# A nanobody against an Smr domain-containing protein

Let's begin with an arginine. It sat in a loop of our target, an Smr domain-containing protein, beside a tyrosine and just ahead of a helix. Its long, positively charged side chain stood out in a site that also offered acids, aromatic rings and leucines.

The target sequence was: MSSHILDLHGYRHHEVDLAVENFIYLNQEEMPLTIICGNSEKMLSLVRIVLDRSNAEYYDGEGYEYGQIKVHRLI

The starting nanobody was: EVKLVESGGGLVQPGGSLRLSCAASGSSSRLLIMGWYRQTPGKQRDLVADITLLGSTYYGDSVKGRFTISRDNTKNTVYLQMNSLKPEDTAVYYCYGRGPVGAEYWGQGTQVTVSS

The two are predicted to dock like this:
């Protein structure tokens, strides 16, 4: 199992907060991490809210990586 | 492949208690979320409770204060302590697991019946 990827396809919205926070704290020794949000702007927004709340440094994927968020460190 | 096996269901009187268990096996990967849903005939499955690897919990409104979810990560097992049971809690309870790479796993279900 790759510990560098959290794929949120099929996740319910209440699961997103729980999953993202746990994933980044459990795997912070293995950053950068990738969170796959799909083509949903709503999912991207939910993830950014959690990452902002967690004081994470992250960047949106570009081009063919649109819909991914790369988490580089916890501040 | 993850396999989820529930136990602990049964018949109990109103006001009673039951403890459900669900063990995950077959994968070296730990499930990020484990939990319980329940279903009565003709209705959608309803969230009962979820718990994460770090212990964060989420409860359905109808069970808050009466049910407690817990998790033993060394055994890959989730538990549901159900107190103050009501006839409305009668349902098939399904163990549920969510992996970090999209995968969703379900047990076969265990019947809980609350009746006098």
């Amino acid at each position: 199992m790759s510990s560098h990827i959290l794929d949120l396809h099929g996740y319910r919205h209440h699961e997103v907060d729980l999953a993202v926070e746990n994933f980044i704290y459990l795997n912070q020794e293995e950053m950068p991490l990738t969170i796959i949000c799909g083509n949903s702007e709503k999912m991207l927004s939910l993830v950014r809210i959690v990452l902002d709340r967690s004081n994470a440094e992250y960047y949106d994927g570009e081009g063919y990586e649109y819909g991914q968020i790369k988490v580089h460190r916890l501040i | 492949e993850v396999k989820l096996v529930e136990s602990g269901g049964g018949l109990v009187q109103p006001g009673g208690s039951l403890r459900l268990s669900c063990a995950a096996s077959g994968s070296s990967s730990r499930l990020l979320i484990m939990g319980w849903y329940r279903q009565t005939p003709g209705k959608q499955r309803d969230l009962v409770a979820d718990i994460t690897l770090l212990g964060s919990t989420y409860y359905g409104d109808s069970v808050k204060g009466r049910f407690t979810i817990s998790r033993d990560n060394t055994k890959n097992t989730v538990y549901l302590q159900m107190n103050s049971l009501k006839p409305e809690d009668t349902a098939v309870y399904y163990c549920y697991g969510r992996g970090p790479v999209g995968a969703e796993y379900w047990g076969q279900g265990t019947q809980v019946t609350v009746s006098s």

Residues are numbered sequentially along each chain, without an antibody numbering scheme. Every structure and every verdict on binding here came from computation, and none from experiment.

That arginine was the target's R12. In the starting model, the binder's CDR3 lay along it and the neighboring D7, G10 and Y11, while CDR1 and CDR2 met the helical stretch from H14 to L26. Each variant was built on the best design so far and compared with it. I'll call that design the reference, and all mutations are in the binder.

## CDR3 at the target's R12 and E15

The first variant combined Y96K and R98Q in CDR3, and predicted affinity fell. Y96 had hydrogen-bonded to the target's R12 and E15. R98 had formed a salt bridge with E15, lain against Y11 and donated a hydrogen bond to the backbone of G10. The variant could not be placed reliably, so we can only suspect the loss of that network or the new positive charge near R12.

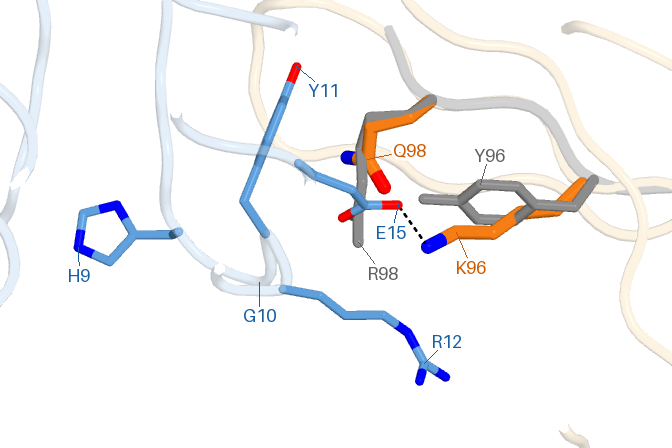
Y96K and R98Q near the target's G10, Y11, R12 and E15, with old side chains in gray, new ones in orange and target residues in blue. Throughout, dashed lines are the polar contacts of just the one model drawn; the description keeps to bonds found in a majority of the models.

With R98H and G102R, the design ranked far lower. Histidine is shorter than arginine and mostly uncharged, a poor substitute for reaching E15. Meanwhile, a large side chain replaced the CDR3 glycine whose backbone had paired with the target's D7. No trustworthy binding mode emerged, and either mutation could have been responsible.

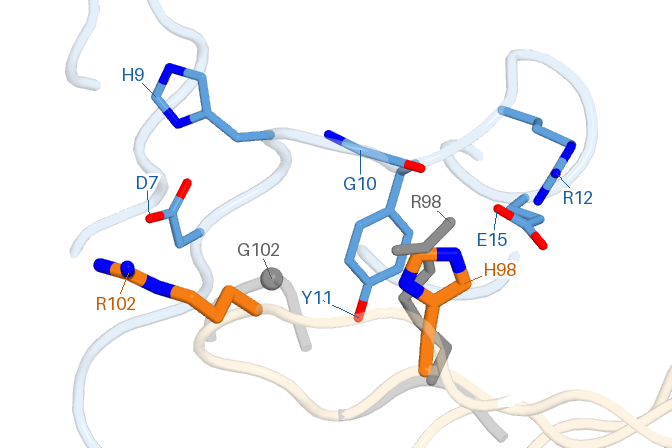
R98H and G102R with the target's D7, G10, Y11, R12 and E15.

Y96F alone left predicted affinity essentially unchanged. Removing the hydroxyl removed the hydrogen bonds to the target's R12 and E15, while the ring rested against E15. Those bonds apparently offered little net benefit, as often happens when water can supply equivalent partners. The starting design remained the reference.

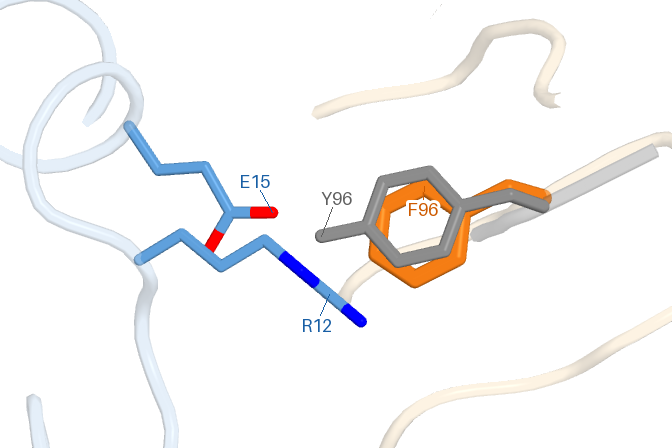
Y96F beside the target's R12 and E15.

The pairing of Y58W in CDR2 with R98E was strongly disfavored by the calculation. Y58 had leaned on the target's H14, and tryptophan would need more room there. Glutamate at 98 would face E15 with a like charge. Repulsion is a reasonable guess, but the model settled on no dependable arrangement and the mutations were not separated.

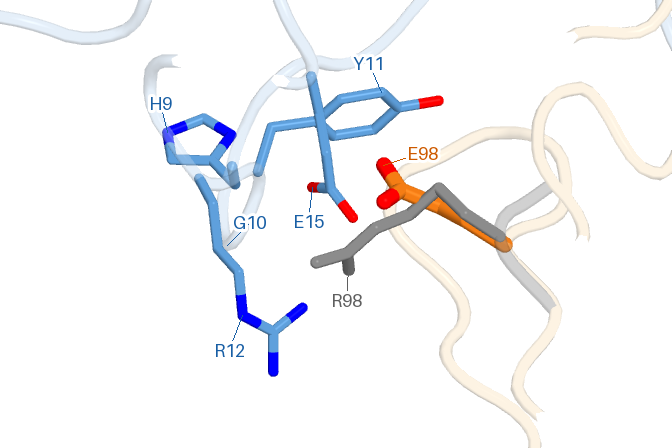
R98E near the target's Y11, R12 and E15, with the variant laid onto the earlier design's pose.

Y96N was expected to enhance affinity, and it became the reference. The small amide only grazed the target's R12 and E15, where tyrosine had made hydrogen bonds. Elsewhere, the binder's I33 gained contact with A19, and its E104 came near the like charge of E15. Perhaps the smaller residue let its neighbors settle differently, though these contacts do not clearly explain the gain.

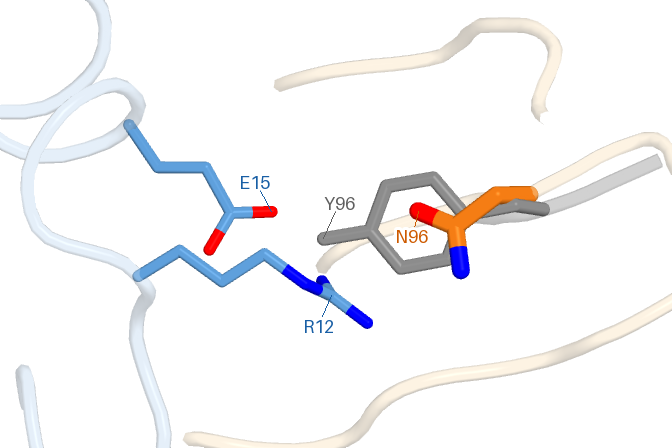
Y96N beside the target's R12 and E15.

## CDR1 and CDR2 along the helix

Predicted affinity fell sharply with I33A. This CDR1 isoleucine had packed against the target's E15 and A19, and the alanine variant had no convincing placement. Since this was a single mutation, we can infer that the larger hydrophobic side chain mattered, either for covering the helix or for supporting the binder's own loops.

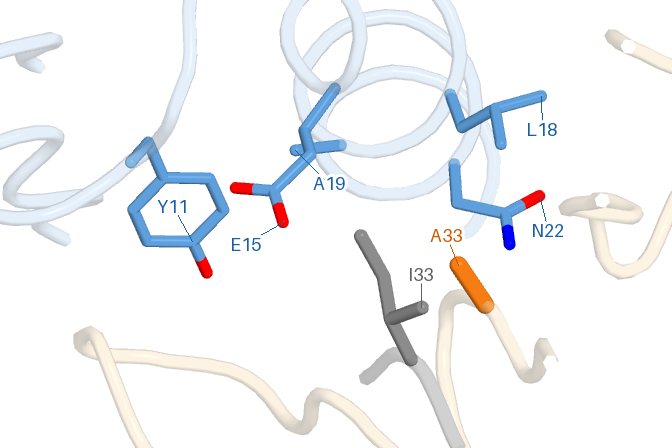
I33A facing the target's Y11, E15, L18 and A19.

T52L in CDR2, together with N96F, was superior by the score, and both were carried forward. Threonine had touched the target's L18 and N22 and hydrogen-bonded to N22. Leucine gave up that bond but extended the packing to A19. The binder's S56 now met L18 and supplied a hydrogen bond to N22, while I33 traded A19 for Y11 and E104 moved away from E15.

F96, like the asparagine before it, hardly met the target. Better nonpolar coverage of the helix is therefore an attractive explanation, although T52L was never tried alone.

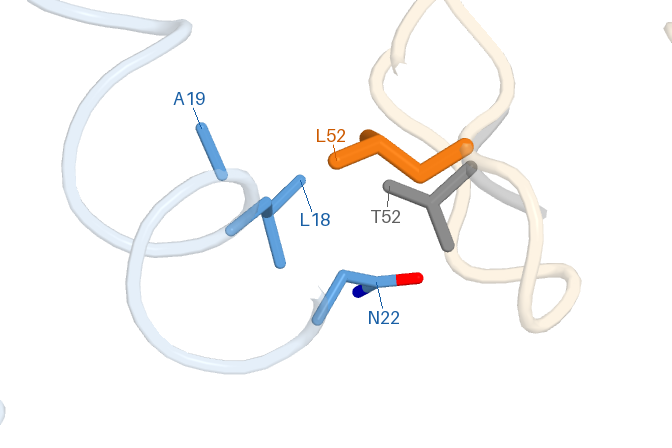
T52L against the target's L18, A19 and N22.

S56D ranked about level with the reference and was not kept. Like serine, aspartate at this CDR2 position touched the target's L18 and hydrogen-bonded to N22. The binder's L54 picked up Y25 and its P100 picked up F23, without a net gain. Either small polar side chain seemed able to do the job.

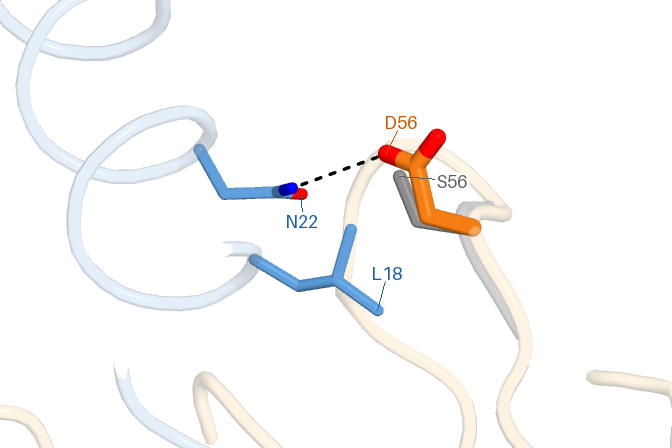
S56D beside the target's L18 and N22.

## The CDR3 tip and its surroundings

Predicted affinity rose with P100F, which gave us a new reference. Proline had touched the target's L6, whereas phenylalanine reached F23 and L26. The backbone hydrogen bond to D7 survived, and the binder's neighboring V101 gained contact with D7. An aromatic ring suits such a hydrophobic patch, so the gain plausibly came from burying more nonpolar surface while preserving the backbone pairing.

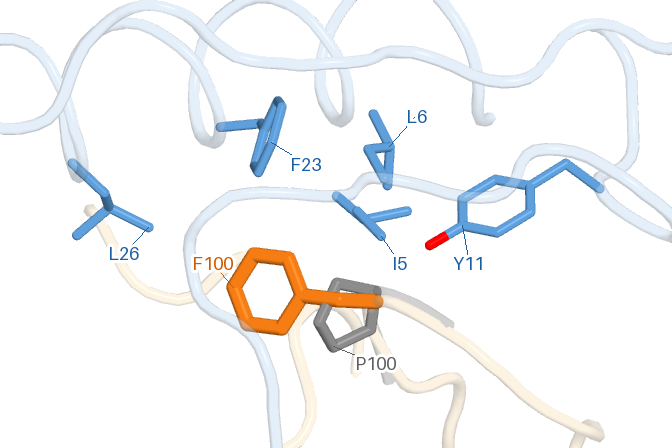
P100F among the target's L6, F23 and L26.

L32M in CDR1, combined with E104Y in CDR3, was far inferior by the score. L32 had rested on the target's A19, and E104 had formed a salt bridge with R12. Methionine is still hydrophobic, though more flexible, but tyrosine cannot replace the negative charge. With no credible model of the complex, I can't apportion the loss.

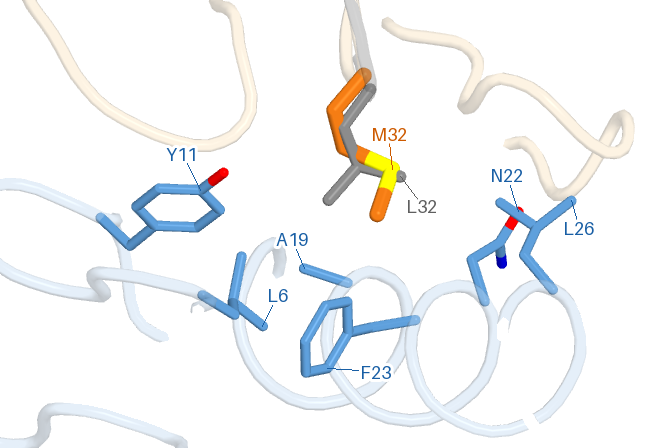
L32M near the target's A19, N22 and F23.

R98D with F100G was expected to reduce affinity greatly. An acid replaced the partner of the target's E15, and glycine removed the ring that had covered F23 and L26. Glycine could also have loosened the loop. The binder's position was left uncertain, and either mutation might have been enough.

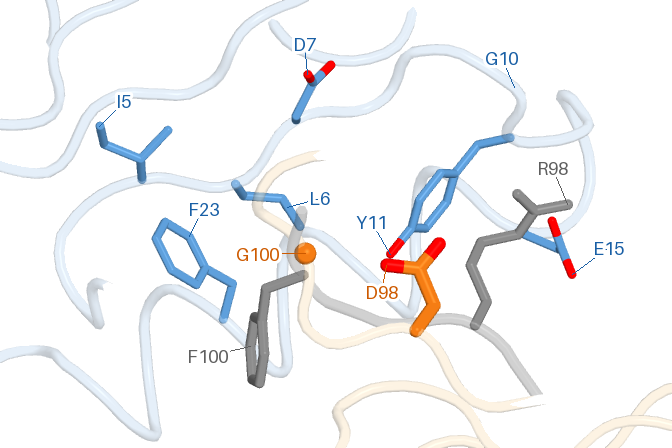
R98D and F100G with the target's D7, Y11, E15 and F23.

The variant carrying T57M and R98I also ranked far lower, again without a reliable placement. T57, in CDR2, had only brushed the target's L18. Isoleucine at 98 could offer nonpolar surface, but neither the salt bridge to E15 nor the side-chain hydrogen bond to G10. That makes it the likelier cause, without clearing the methionine.

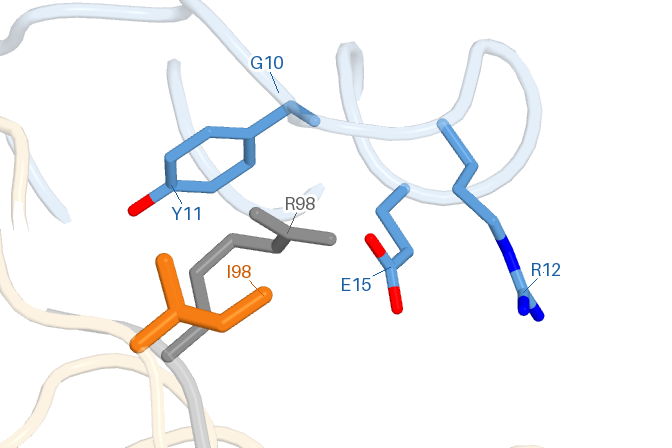
R98I near the target's G10, Y11, R12 and E15.

For F96Y with R98S, predicted affinity dropped steeply. This time there were contacts to inspect. The restored tyrosine hydrogen-bonded to the target's R12, which phenylalanine had scarcely reached. Serine, however, made only glancing contact with Y11 and lost the arginine's links to G10 and E15. The new bond apparently could not compensate, although the two effects were not isolated.

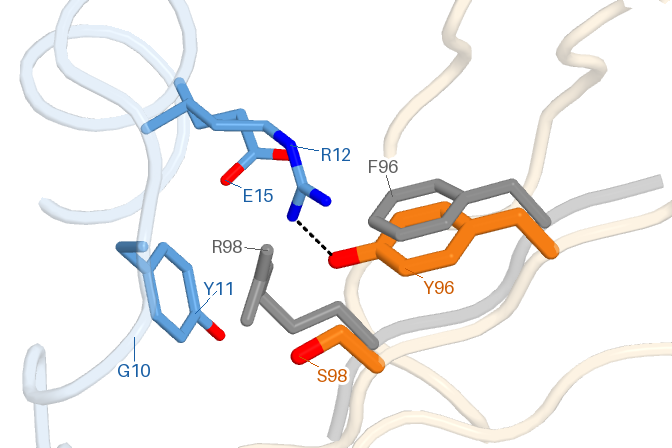
F96Y and R98S beside the target's G10, Y11, R12 and E15.

## Both flanks of the interface

S56T in CDR2 with G99Y in CDR3 was disfavored by the calculation. Threonine kept serine's contact with the target's L18 and its hydrogen bond to N22, and tyrosine kept glycine's backbone bond to Y11. The differences lay nearby: the binder's R98 lost its packing on E15, and F100 shifted from L26 toward L6. Replacing the glycine may have reshaped CDR3, but threonine could also have contributed.

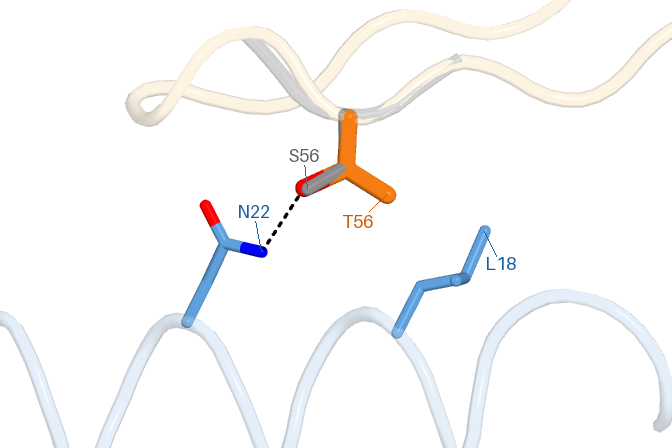
S56T beside the target's L18 and N22.

E104D lowered predicted affinity by a large margin. Aspartate has the same charge as glutamate and is just one methylene shorter, yet the salt bridge to the target's R12 vanished and no stable contact replaced it. The binder's R98 also lost packing on E15, while L32 gained N22. The lesson appears to be that a charge needs enough reach to meet its partner.

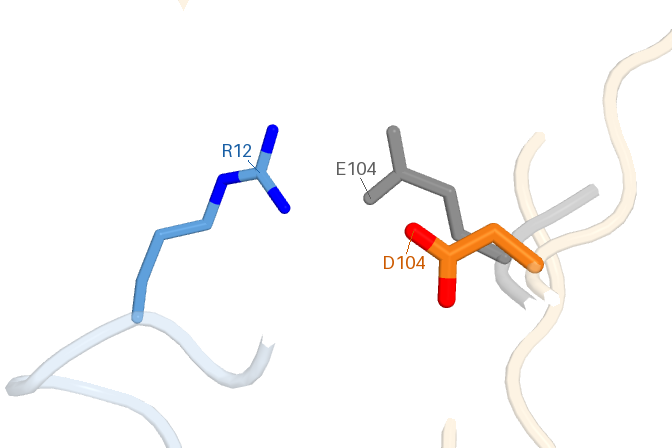
E104D and the target's R12.

F100D was strongly disfavored. The backbone still paired with the target's D7, but the packing on F23 and L26 disappeared, and the binder's V101 lost I5 and D7. A carboxylate is costly to bury and covers a hydrophobic patch poorly, which supports our reading of P100F.

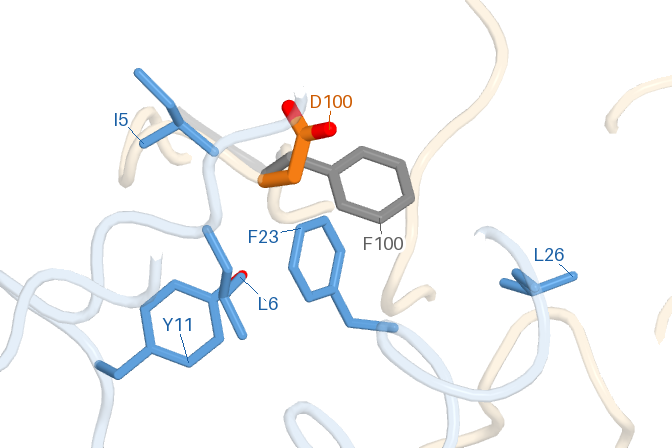
F100D among the target's I5, L6, F23 and L26.

With S56Y, the design ranked far below the reference. Tyrosine lay against the target's L18 and N22 but lost serine's hydrogen bond to N22, and the binder's F100 lost L26. Since aspartate had been tolerated here, the trouble was probably bulk, the missing bond, or both.

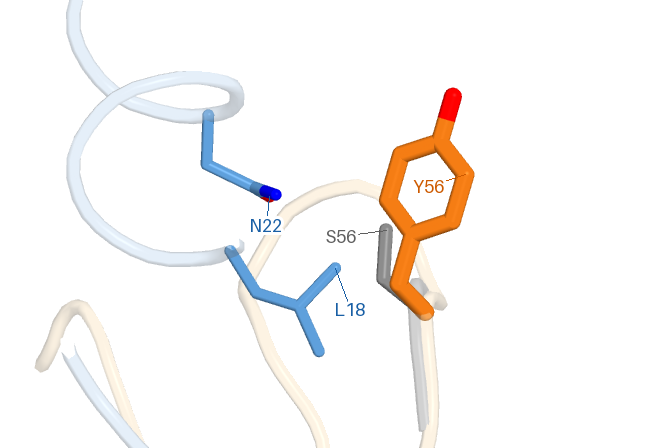
S56Y against the target's L18 and N22.

## The whole interface

The best design overall was the reference established by P100F. It differed from the start by T52L, Y96F and P100F and ranked far higher, although its predicted interface was only moderately confident.

Its sequence was: EVKLVESGGGLVQPGGSLRLSCAASGSSSRLLIMGWYRQTPGKQRDLVADILLLGSTYYGDSVKGRFTISRDNTKNTVYLQMNSLKPEDTAVYYCFGRGFVGAEYWGQGTQVTVSS

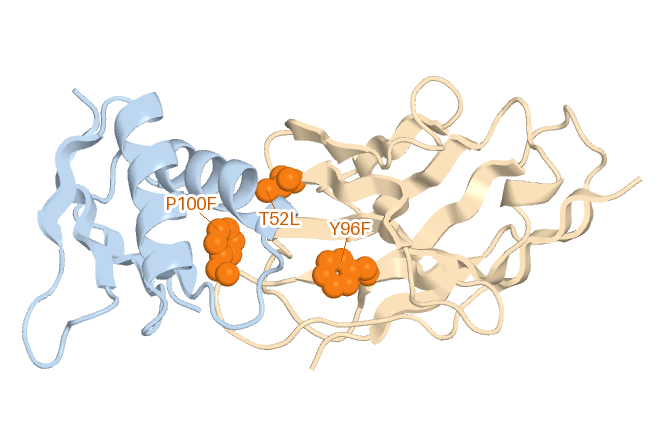
The final complex, with the target in pale blue, the binder in pale orange and side chains that differ from the start as orange spheres.

So what does this target want? At R12 and E15, the predictions favored complementary charges with long reach: the binder's E104 for R12, and R98 for E15, with further contacts to G10 and Y11. Every variant that replaced R98 ranked lower, though each carried a second mutation. Position 96 was more permissive and did not need its hydrogen bonds.

Along the helix, the calculations favored substantial hydrophobic side chains: I33 against the target's Y11 and E15 and, with less direct evidence, L52 over L18 and A19. Position 56 suited a small polar residue able to bond to N22. At the CDR3 tip, they favored phenylalanine at 100 against F23 and L26, with the loop's backbone still bonded to D7 and Y11.

The changes to avoid, by these predictions, were trimming I33 to alanine, shortening the acid at 104, putting an acid at 100 and placing a bulky ring at 56.